The target is a phosphoribosyltransferase domain-containing protein from Streptomyces.

Target sequence: MSGTPMWRRDRLLTISWEAMGRMLNGLADDIRASDFVPTVVAGIARGGLPPAIALSNQLAIEDFRILGIPRNTSNSRYSERDEAVLNYVVPQRSFSGAHVLLVDDIMGDGGTMALAKSTVLELGAAEVRTVVVVRNLGAANTADFQAVEVDDWTVFPWEAPPGAGELAVPLRV

Starting minibinder: MMTKEEREENKRQREEIIQDIIDLIKRYKEDRKAGKMADPDKLLEAILELMDEVDELDELYEEAKRDEEERAR

Modelled complex:
Amino acid sequence: MSGTPMWRRDRLLTISWEAMGRMLNGLADDIRASDFVPTVVAGIARGGLPPAIALSNQLAIEDFRILGIPRNTSNSRYSERDEAVLNYVVPQRSFSGAHVLLVDDIMGDGGTMALAKSTVLELGAAEVRTVVVVRNLGAANTADFQAVEVDDWTVFPWEAPPGAGELAVPLRV
Amino acid sequence: MMTKEEREENKRQREEIIQDIIDLIKRYKEDRKAGKMADPDKLLEAILELMDEVDELDELYEEAKRDEEERAR
């Protein structure tokens, strides 16, 4: 059938700090209501760091880790063929027995999150649950916790705002 | 960065910067608990600037790696 949403979209979906705060509050509420009691927050750099910091603060989790998982830049034109590559985990403390909340800003094709999850499990985590603020509707997988699902290109509040002449609409949450 | 020692130093510098980010986050949380002024906008600005430094170190490493591969052809 014709009418693929991504094919027809020509707008940017902007996320204000107010909207981000509401989404992060909702994510924290969802996590508190679940059977998952995290002991570690791990943010996927760079975009995962703002939401990871907010959630770690709201959930009162002191143990904070940062994972670097860039895409293979030599093949960046083939997003479906781009593979996530583990670059670093800091601090290099054991994850043994940890209940890890793994945070990113967007779930696109899911590859970054899949590698991050397998890495943390391989390093000894007892349990890993995933969080994204935005899940792209074209993604094959879902996160364990997500705030919104969209098929638009999103602009986060820490990113450069849309330029003059770009069509942009605010995300309503 | 062409030598083995230079590549190891690049990785050490990167890890140190990322540890600085973690220390900033810890300090922010401590300040909030103590009822001190904790400015999340300034924290985020500092973190993103430090991540720019991390990205620069990664670019230097990848550039050195490409140059090494080209000379070995």

All structures and binding outcomes here are computed predictions, not laboratory measurements.

## Lys29Ile

On the binder's first helix, Lys29 hydrogen-bonds to the target's Ser56 and Ile61 backbone. Is Lys29Ile likely to strengthen binding?

No, it is predicted to weaken it greatly. No reliable bound structure emerges, perhaps because isoleucine's side chain can make neither bond.

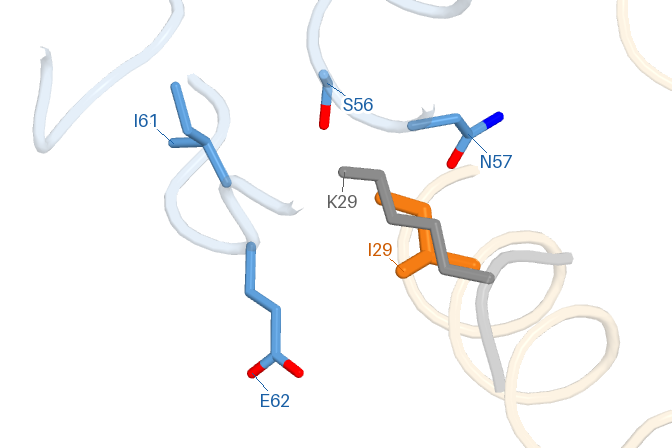
Lys29Ile near target Ser56, Asn57, Ile61 and Glu62, with the old side chain gray, the new orange and target residues blue. The close-ups each come from a single predicted structure, whose polar contacts are dashed; a bond that most other predictions lack is treated as absent in the text.

## Ile18Lys

Binder Ile18, also on the first helix, nestles against target Ile66, Tyr88 and Val90. Should we expect Ile18Lys to leave binding intact, or change it?

Expect a large change for the worse. The mutant cannot be placed confidently, and this hydrophobic patch probably resists burying a charge.

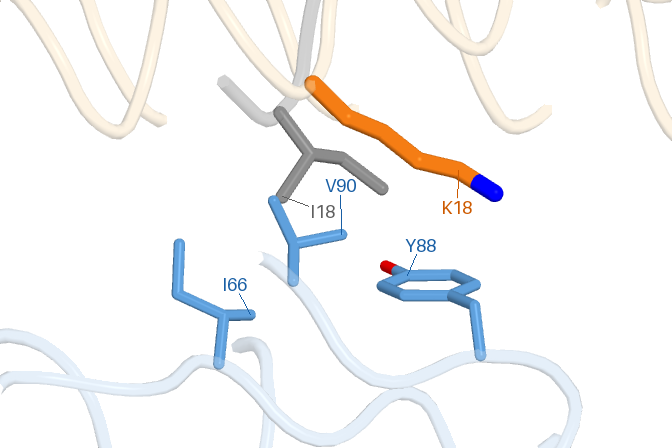
Ile18Lys near target Ile66, Tyr88 and Val90.

## Lys29Asp

Does Lys29Asp, replacing the lysine that bonds to target Ser56 and Ile61, reduce affinity?

Yes, predicted affinity falls sharply, and the binding arrangement becomes uncertain. Aspartate, like isoleucine, lacks lysine's reach, positive charge and hydrogen-bond donor, which may explain both results.

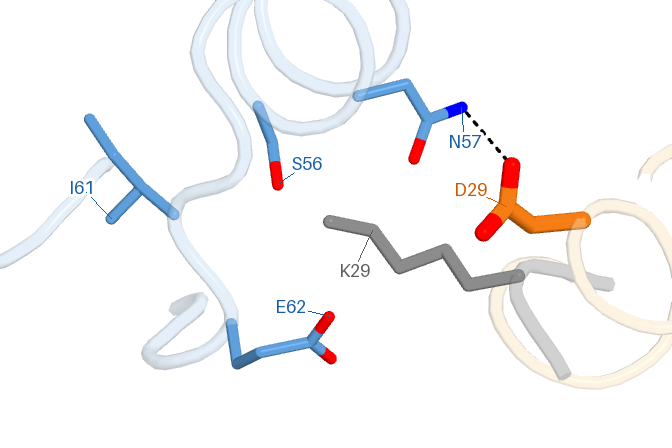
Lys29Asp near target Ser56, Asn57, Ile61 and Glu62.

## Met51Ile

On the binder's second helix, Met51 lies against target Ala45, Arg46 and Leu49. Is Met51Ile likely to strengthen binding?

No, modelled binding is much weaker, with no dependable structure. A branched side chain may fit poorly where flexible methionine can settle.

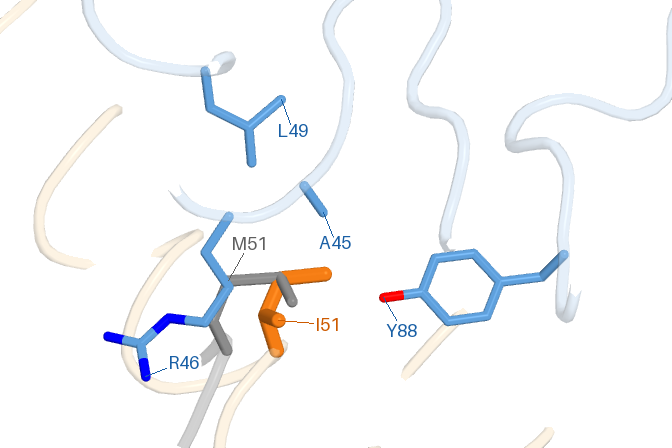
Met51Ile near target Ala45, Arg46 and Leu49.

## Leu44Tyr

The binder's second-helix Leu44 touches target Trp17 and Pro50. Should we expect Leu44Tyr to preserve binding, or change it?

It is predicted to preserve it, so the starting design remains the current lead. Tyrosine keeps both partners, reaches target Ile53 and Trp158, and hydrogen-bonds to the Pro50 backbone. There seems to be room for a ring, though the added contacts bring no clear benefit.

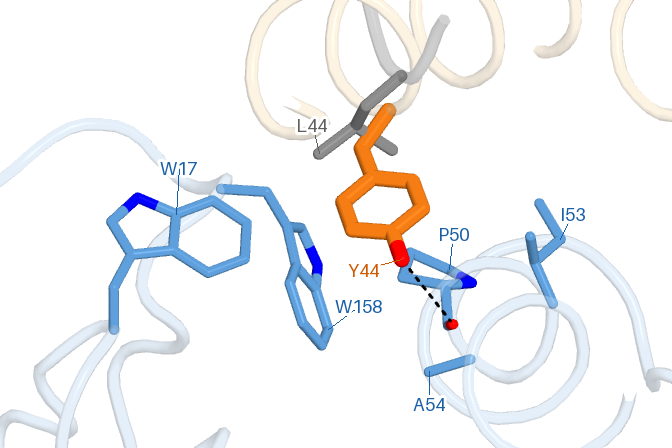
Leu44Tyr near target Trp17, Pro50, Ile53 and Trp158.

## Ile22Tyr and Ile25Val

In the binder's first helix, Ile22 meets target Ile66 and Pro91, while Ile25 meets target Ile53 and Phe64. Do Ile22Tyr and Ile25Val together reduce affinity?

No, predicted affinity increases, and this mutant becomes the current lead. Tyr22 rests on target Val90 and Pro91 and hydrogen-bonds to Arg93, while Val25 keeps isoleucine's partners. The binder shifts, gaining contacts with target Trp17, Leu49 and Ile53 but losing a salt bridge each to Glu62 and Arg46. Better hydrophobic seating may be responsible, though neither mutation can be credited alone.

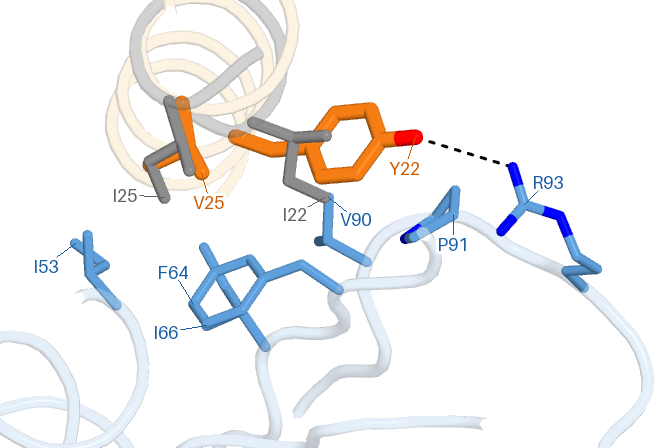
Ile22Tyr and Ile25Val near target Ile53, Phe64, Val90, Pro91 and Arg93.

## Lys29Ile revisited

Binder Lys29 now hydrogen-bonds to target Asn57 as well as Ser56 and the Ile61 backbone. Is Lys29Ile likely to strengthen binding in this setting?

No, it is predicted to weaken it. Isoleucine touches target Glu62 but makes none of those bonds, again suggesting that lysine's tip matters.

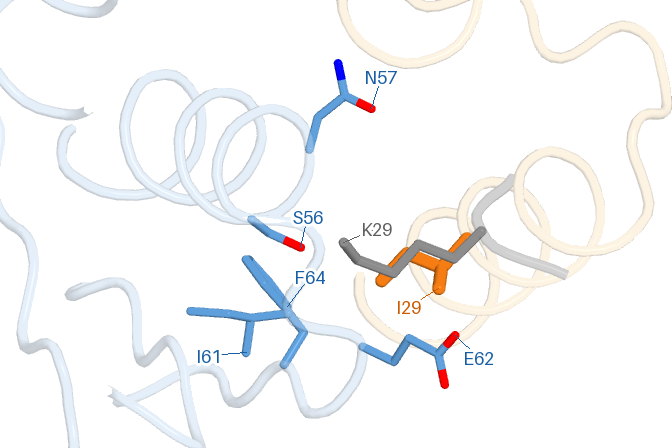
Lys29Ile near target Ser56, Asn57, Ile61 and Glu62.

## Arg32Gly

Late in the binder's first helix, Arg32 only grazes target Asn57. Should we expect Arg32Gly to leave binding intact, or change it?

Expect it to become much worse. Glycine also grazes Asn57, but the binder shifts, and its Ile18 and Ile21 lose contact with target Ile66. Glycine's flexibility may loosen the helix that positions them.

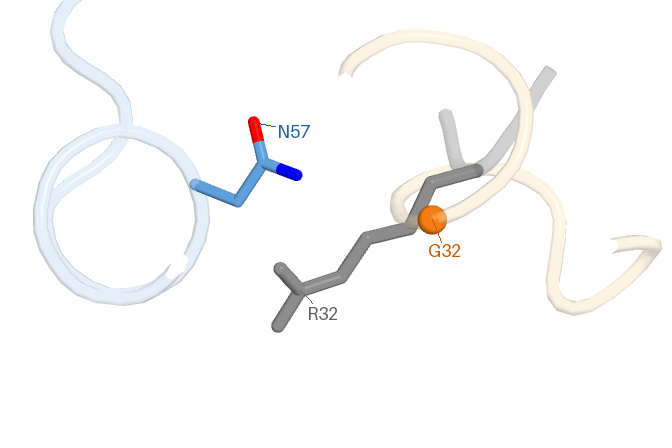
Arg32Gly near target Asn57, with the old binder overlaid on the new pose.

## Glu15Ser and Leu44Glu

The binder's first-helix Glu15 brushes target Asn87, and its Leu44 leans on target Trp17. Does combining Glu15Ser with Leu44Glu reduce affinity?

Yes, computed affinity drops steeply. Ser15 has no lasting partner, while Glu44 still meets Trp17. A charge against that aromatic ring could be costly, but the two effects cannot be separated.

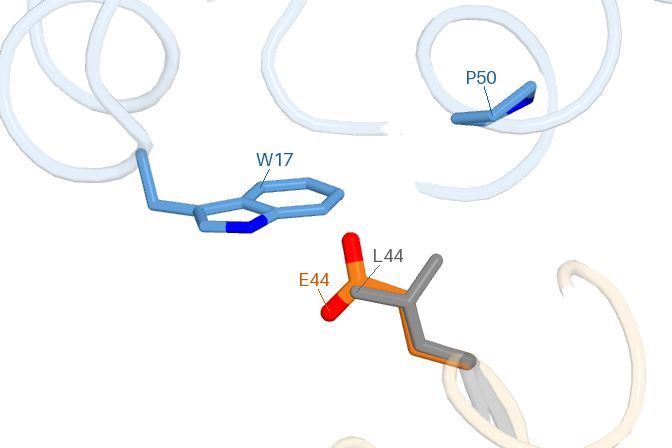
Leu44Glu near target Trp17 and Pro50.

## Val25Thr and Asp55Gln

Binder Val25 sits against target Ile53 and Phe64, and the binder's second-helix Asp55 forms a salt bridge with target Arg46. Are Val25Thr and Asp55Gln likely to strengthen binding?

No, the pair is predicted to be neutral and is not kept. Threonine, shaped like valine, retains both partners, and glutamine touches Arg46 without the salt bridge. That bridge may be dispensable, unless the mutations offset each other.

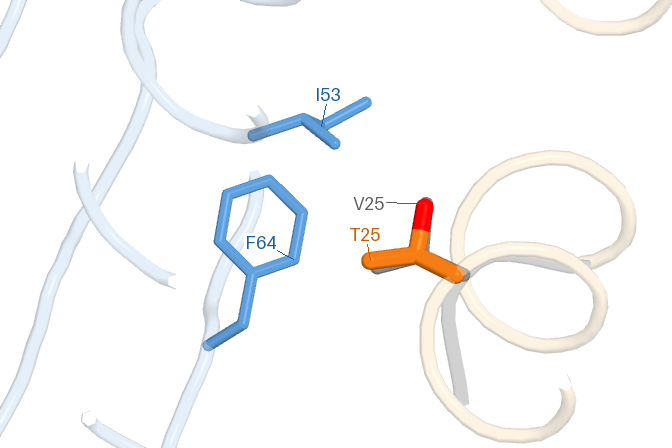
Val25Thr near target Ile53 and Phe64.

## Ile18Val and Val25Trp

Binder Ile18 covers target Ile66, Tyr88 and Val90, and binder Val25 covers target Ile53 and Phe64. Should we expect Ile18Val with Val25Trp to preserve binding, or change it?

The prediction is a large change for the worse. Both positions keep their partners, but the binder moves and its Lys29 loses the bonds to target Ser56 and Ile61. Bulky tryptophan may wedge the helix away, although shortening position 18 could also contribute.

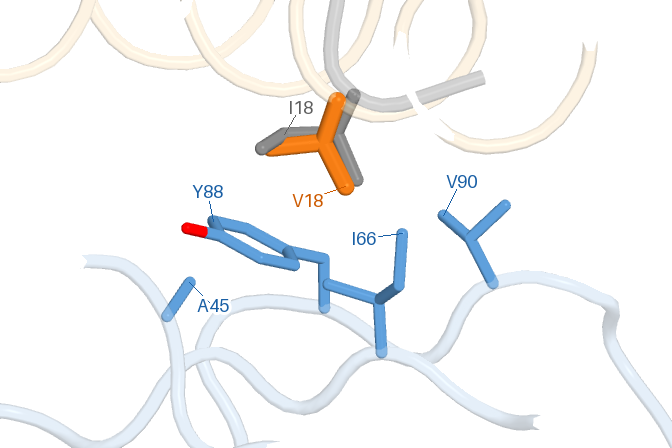
Ile18Val near target Ile66, Tyr88 and Val90.

## Glu15Leu

Binder Glu15 makes only glancing contact with target Asn87. Does Glu15Leu reduce affinity?

No, predicted affinity rises greatly, making this mutant the current lead. Leucine settles against target Tyr88, probably extending the hydrophobic contact around binder Ile18. Binder Tyr22 gains contact with target Phe64 and loses its bond to Arg93, so that bond appears inessential.

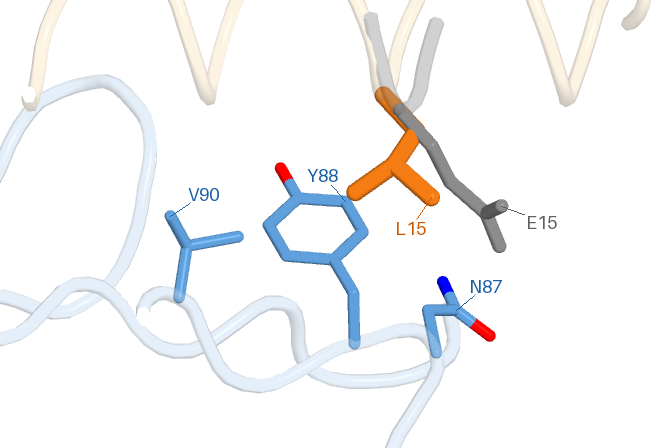
Glu15Leu near target Asn87, Tyr88 and Val90.

## Tyr22Val

Binder Tyr22 now spans target Phe64, Val90 and Pro91. Is Tyr22Val likely to strengthen binding?

No, modelled binding is far weaker. Valine keeps the latter two partners but trades Phe64 for target Ile66, while binder Ile47 and Leu48 lose target Ile53 and Trp17, respectively. The ring may help seat both helices in a way that smaller, branched side chains do not.

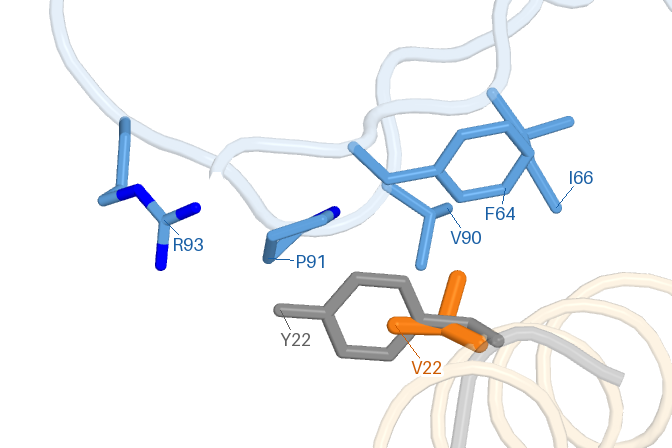
Tyr22Val near target Phe64, Ile66, Val90 and Pro91.

## Ile18Leu and Leu48Phe

Binder Ile18 contacts target Ile66, Tyr88 and Val90, while the binder's second-helix Leu48 contacts target Trp17 and Trp158. Should we expect Ile18Leu with Leu48Phe to leave binding intact, or change it?

Expect a change for the worse. Leu18 misses Ile66, Phe48 exchanges Trp17 for target Arg46 and Pro50, and the binder shifts. Shape seems to matter beyond hydrophobicity, though either mutation could be responsible.

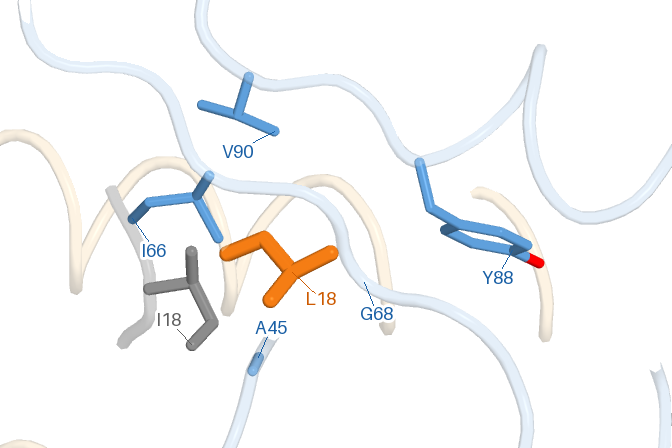
Ile18Leu near target Ile66, Tyr88 and Val90.

## Ile47Ala

On the binder's second helix, Ile47 touches target Ile53. Does Ile47Ala reduce affinity?

No, predicted affinity holds steady, and the current lead stands. Alanine scarcely reaches Ile53, but binder Leu43 picks up that contact, possibly compensating.

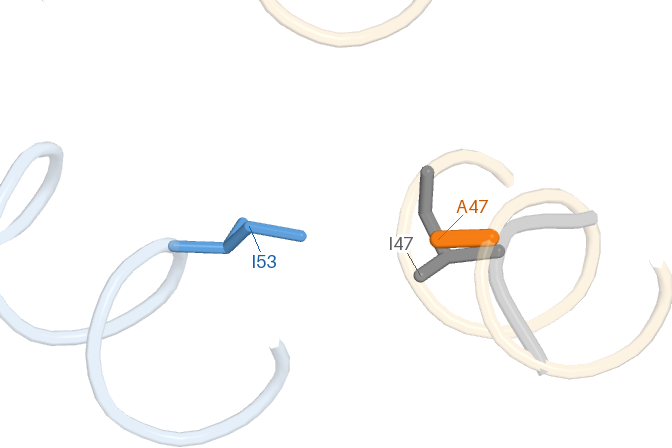
Ile47Ala near target Ile53.

## Leu15Ser

Binder Leu15 rests on target Tyr88. Is Leu15Ser likely to strengthen binding?

No, it is predicted to weaken it severely. Small, polar serine finds no stable contact, supporting the idea that leucine helps by covering the aromatic ring.

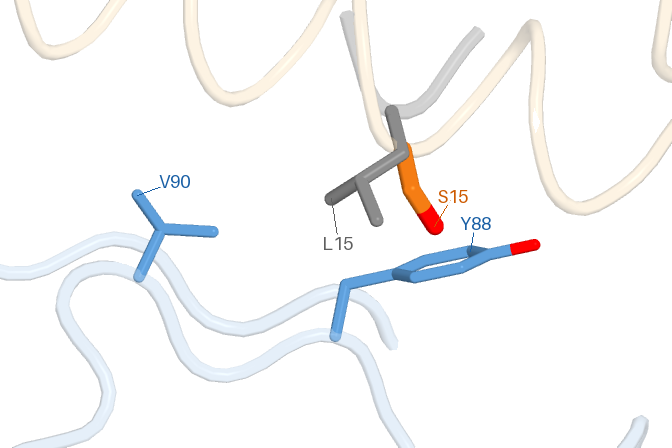
Leu15Ser near target Tyr88 and Val90.

## Glu30Lys

The binder's first-helix Glu30 has no consistent contact with the target. Should we expect Glu30Lys to leave binding intact, or change it?

Expect it to stay intact, so the current lead is unchanged. Lysine finds no partner either, which probably explains why reversing the charge matters so little.

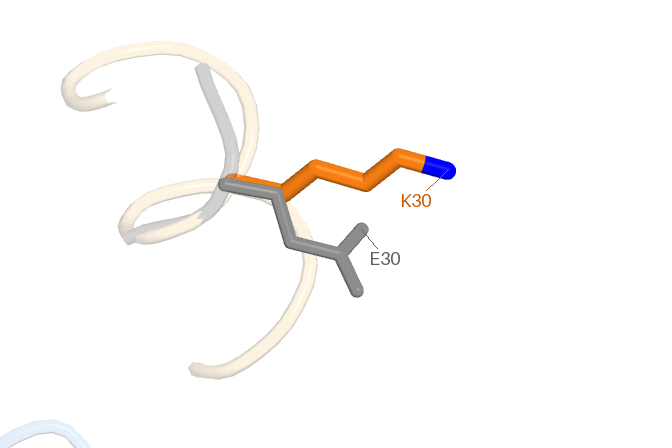
Glu30Lys, with no target residue close enough to draw.

## What the predictions favor

The best design carries Glu15Leu, Ile22Tyr and Ile25Val. Its interface is confidently modelled, and it is predicted to bind far better than the starting design.

Final sequence: MMTKEEREENKRQRLEIIQDIYDLVKRYKEDRKAGKMADPDKLLEAILELMDEVDELDELYEEAKRDEEERAR

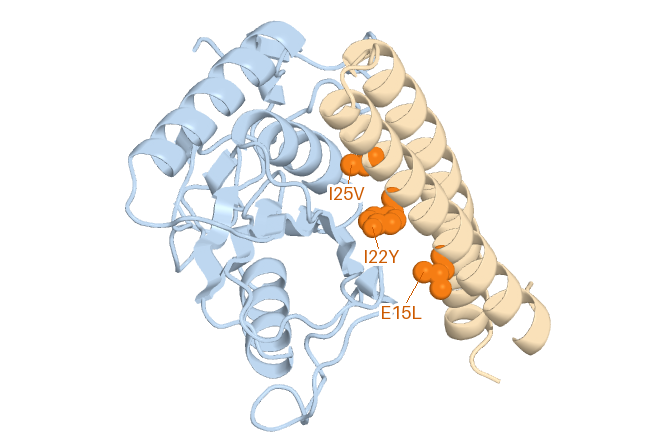
The final complex, with the target pale blue, the binder pale orange and side chains that differ from the start as orange spheres.

The predictions favor a closely fitted hydrophobic face on the binder's first helix: leucine at 15 against target Tyr88, isoleucine at 18 against target Ile66, Tyr88 and Val90, and tyrosine at 22 across target Phe64, Val90 and Pro91. A compact residue at 25 seems to suit target Ile53 and Phe64, though it is never changed alone. Beside this face, lysine at 29 supplies hydrogen bonds to target Ser56, Asn57 and the Ile61 backbone.

On the second helix, they favor methionine at 51 against target Arg46, Leu49 and Pro50. Leucine or tyrosine at 44, and probably leucine at 48, suit target Trp17 and its surroundings. Binder Asp55 and Asp58 pair with target Arg46, although the Asp55 charge may be optional. Binder positions 30 and 47 tolerate the substitutions tried.

The predictions argue against lysine at 18, serine or glutamate at 15, valine at 22, isoleucine or aspartate at 29, glycine at 32 and isoleucine at 51. Tryptophan at 25, glutamate at 44, phenylalanine at 48 and valine or leucine at 18 are also suspect, but the evidence comes only from paired mutations.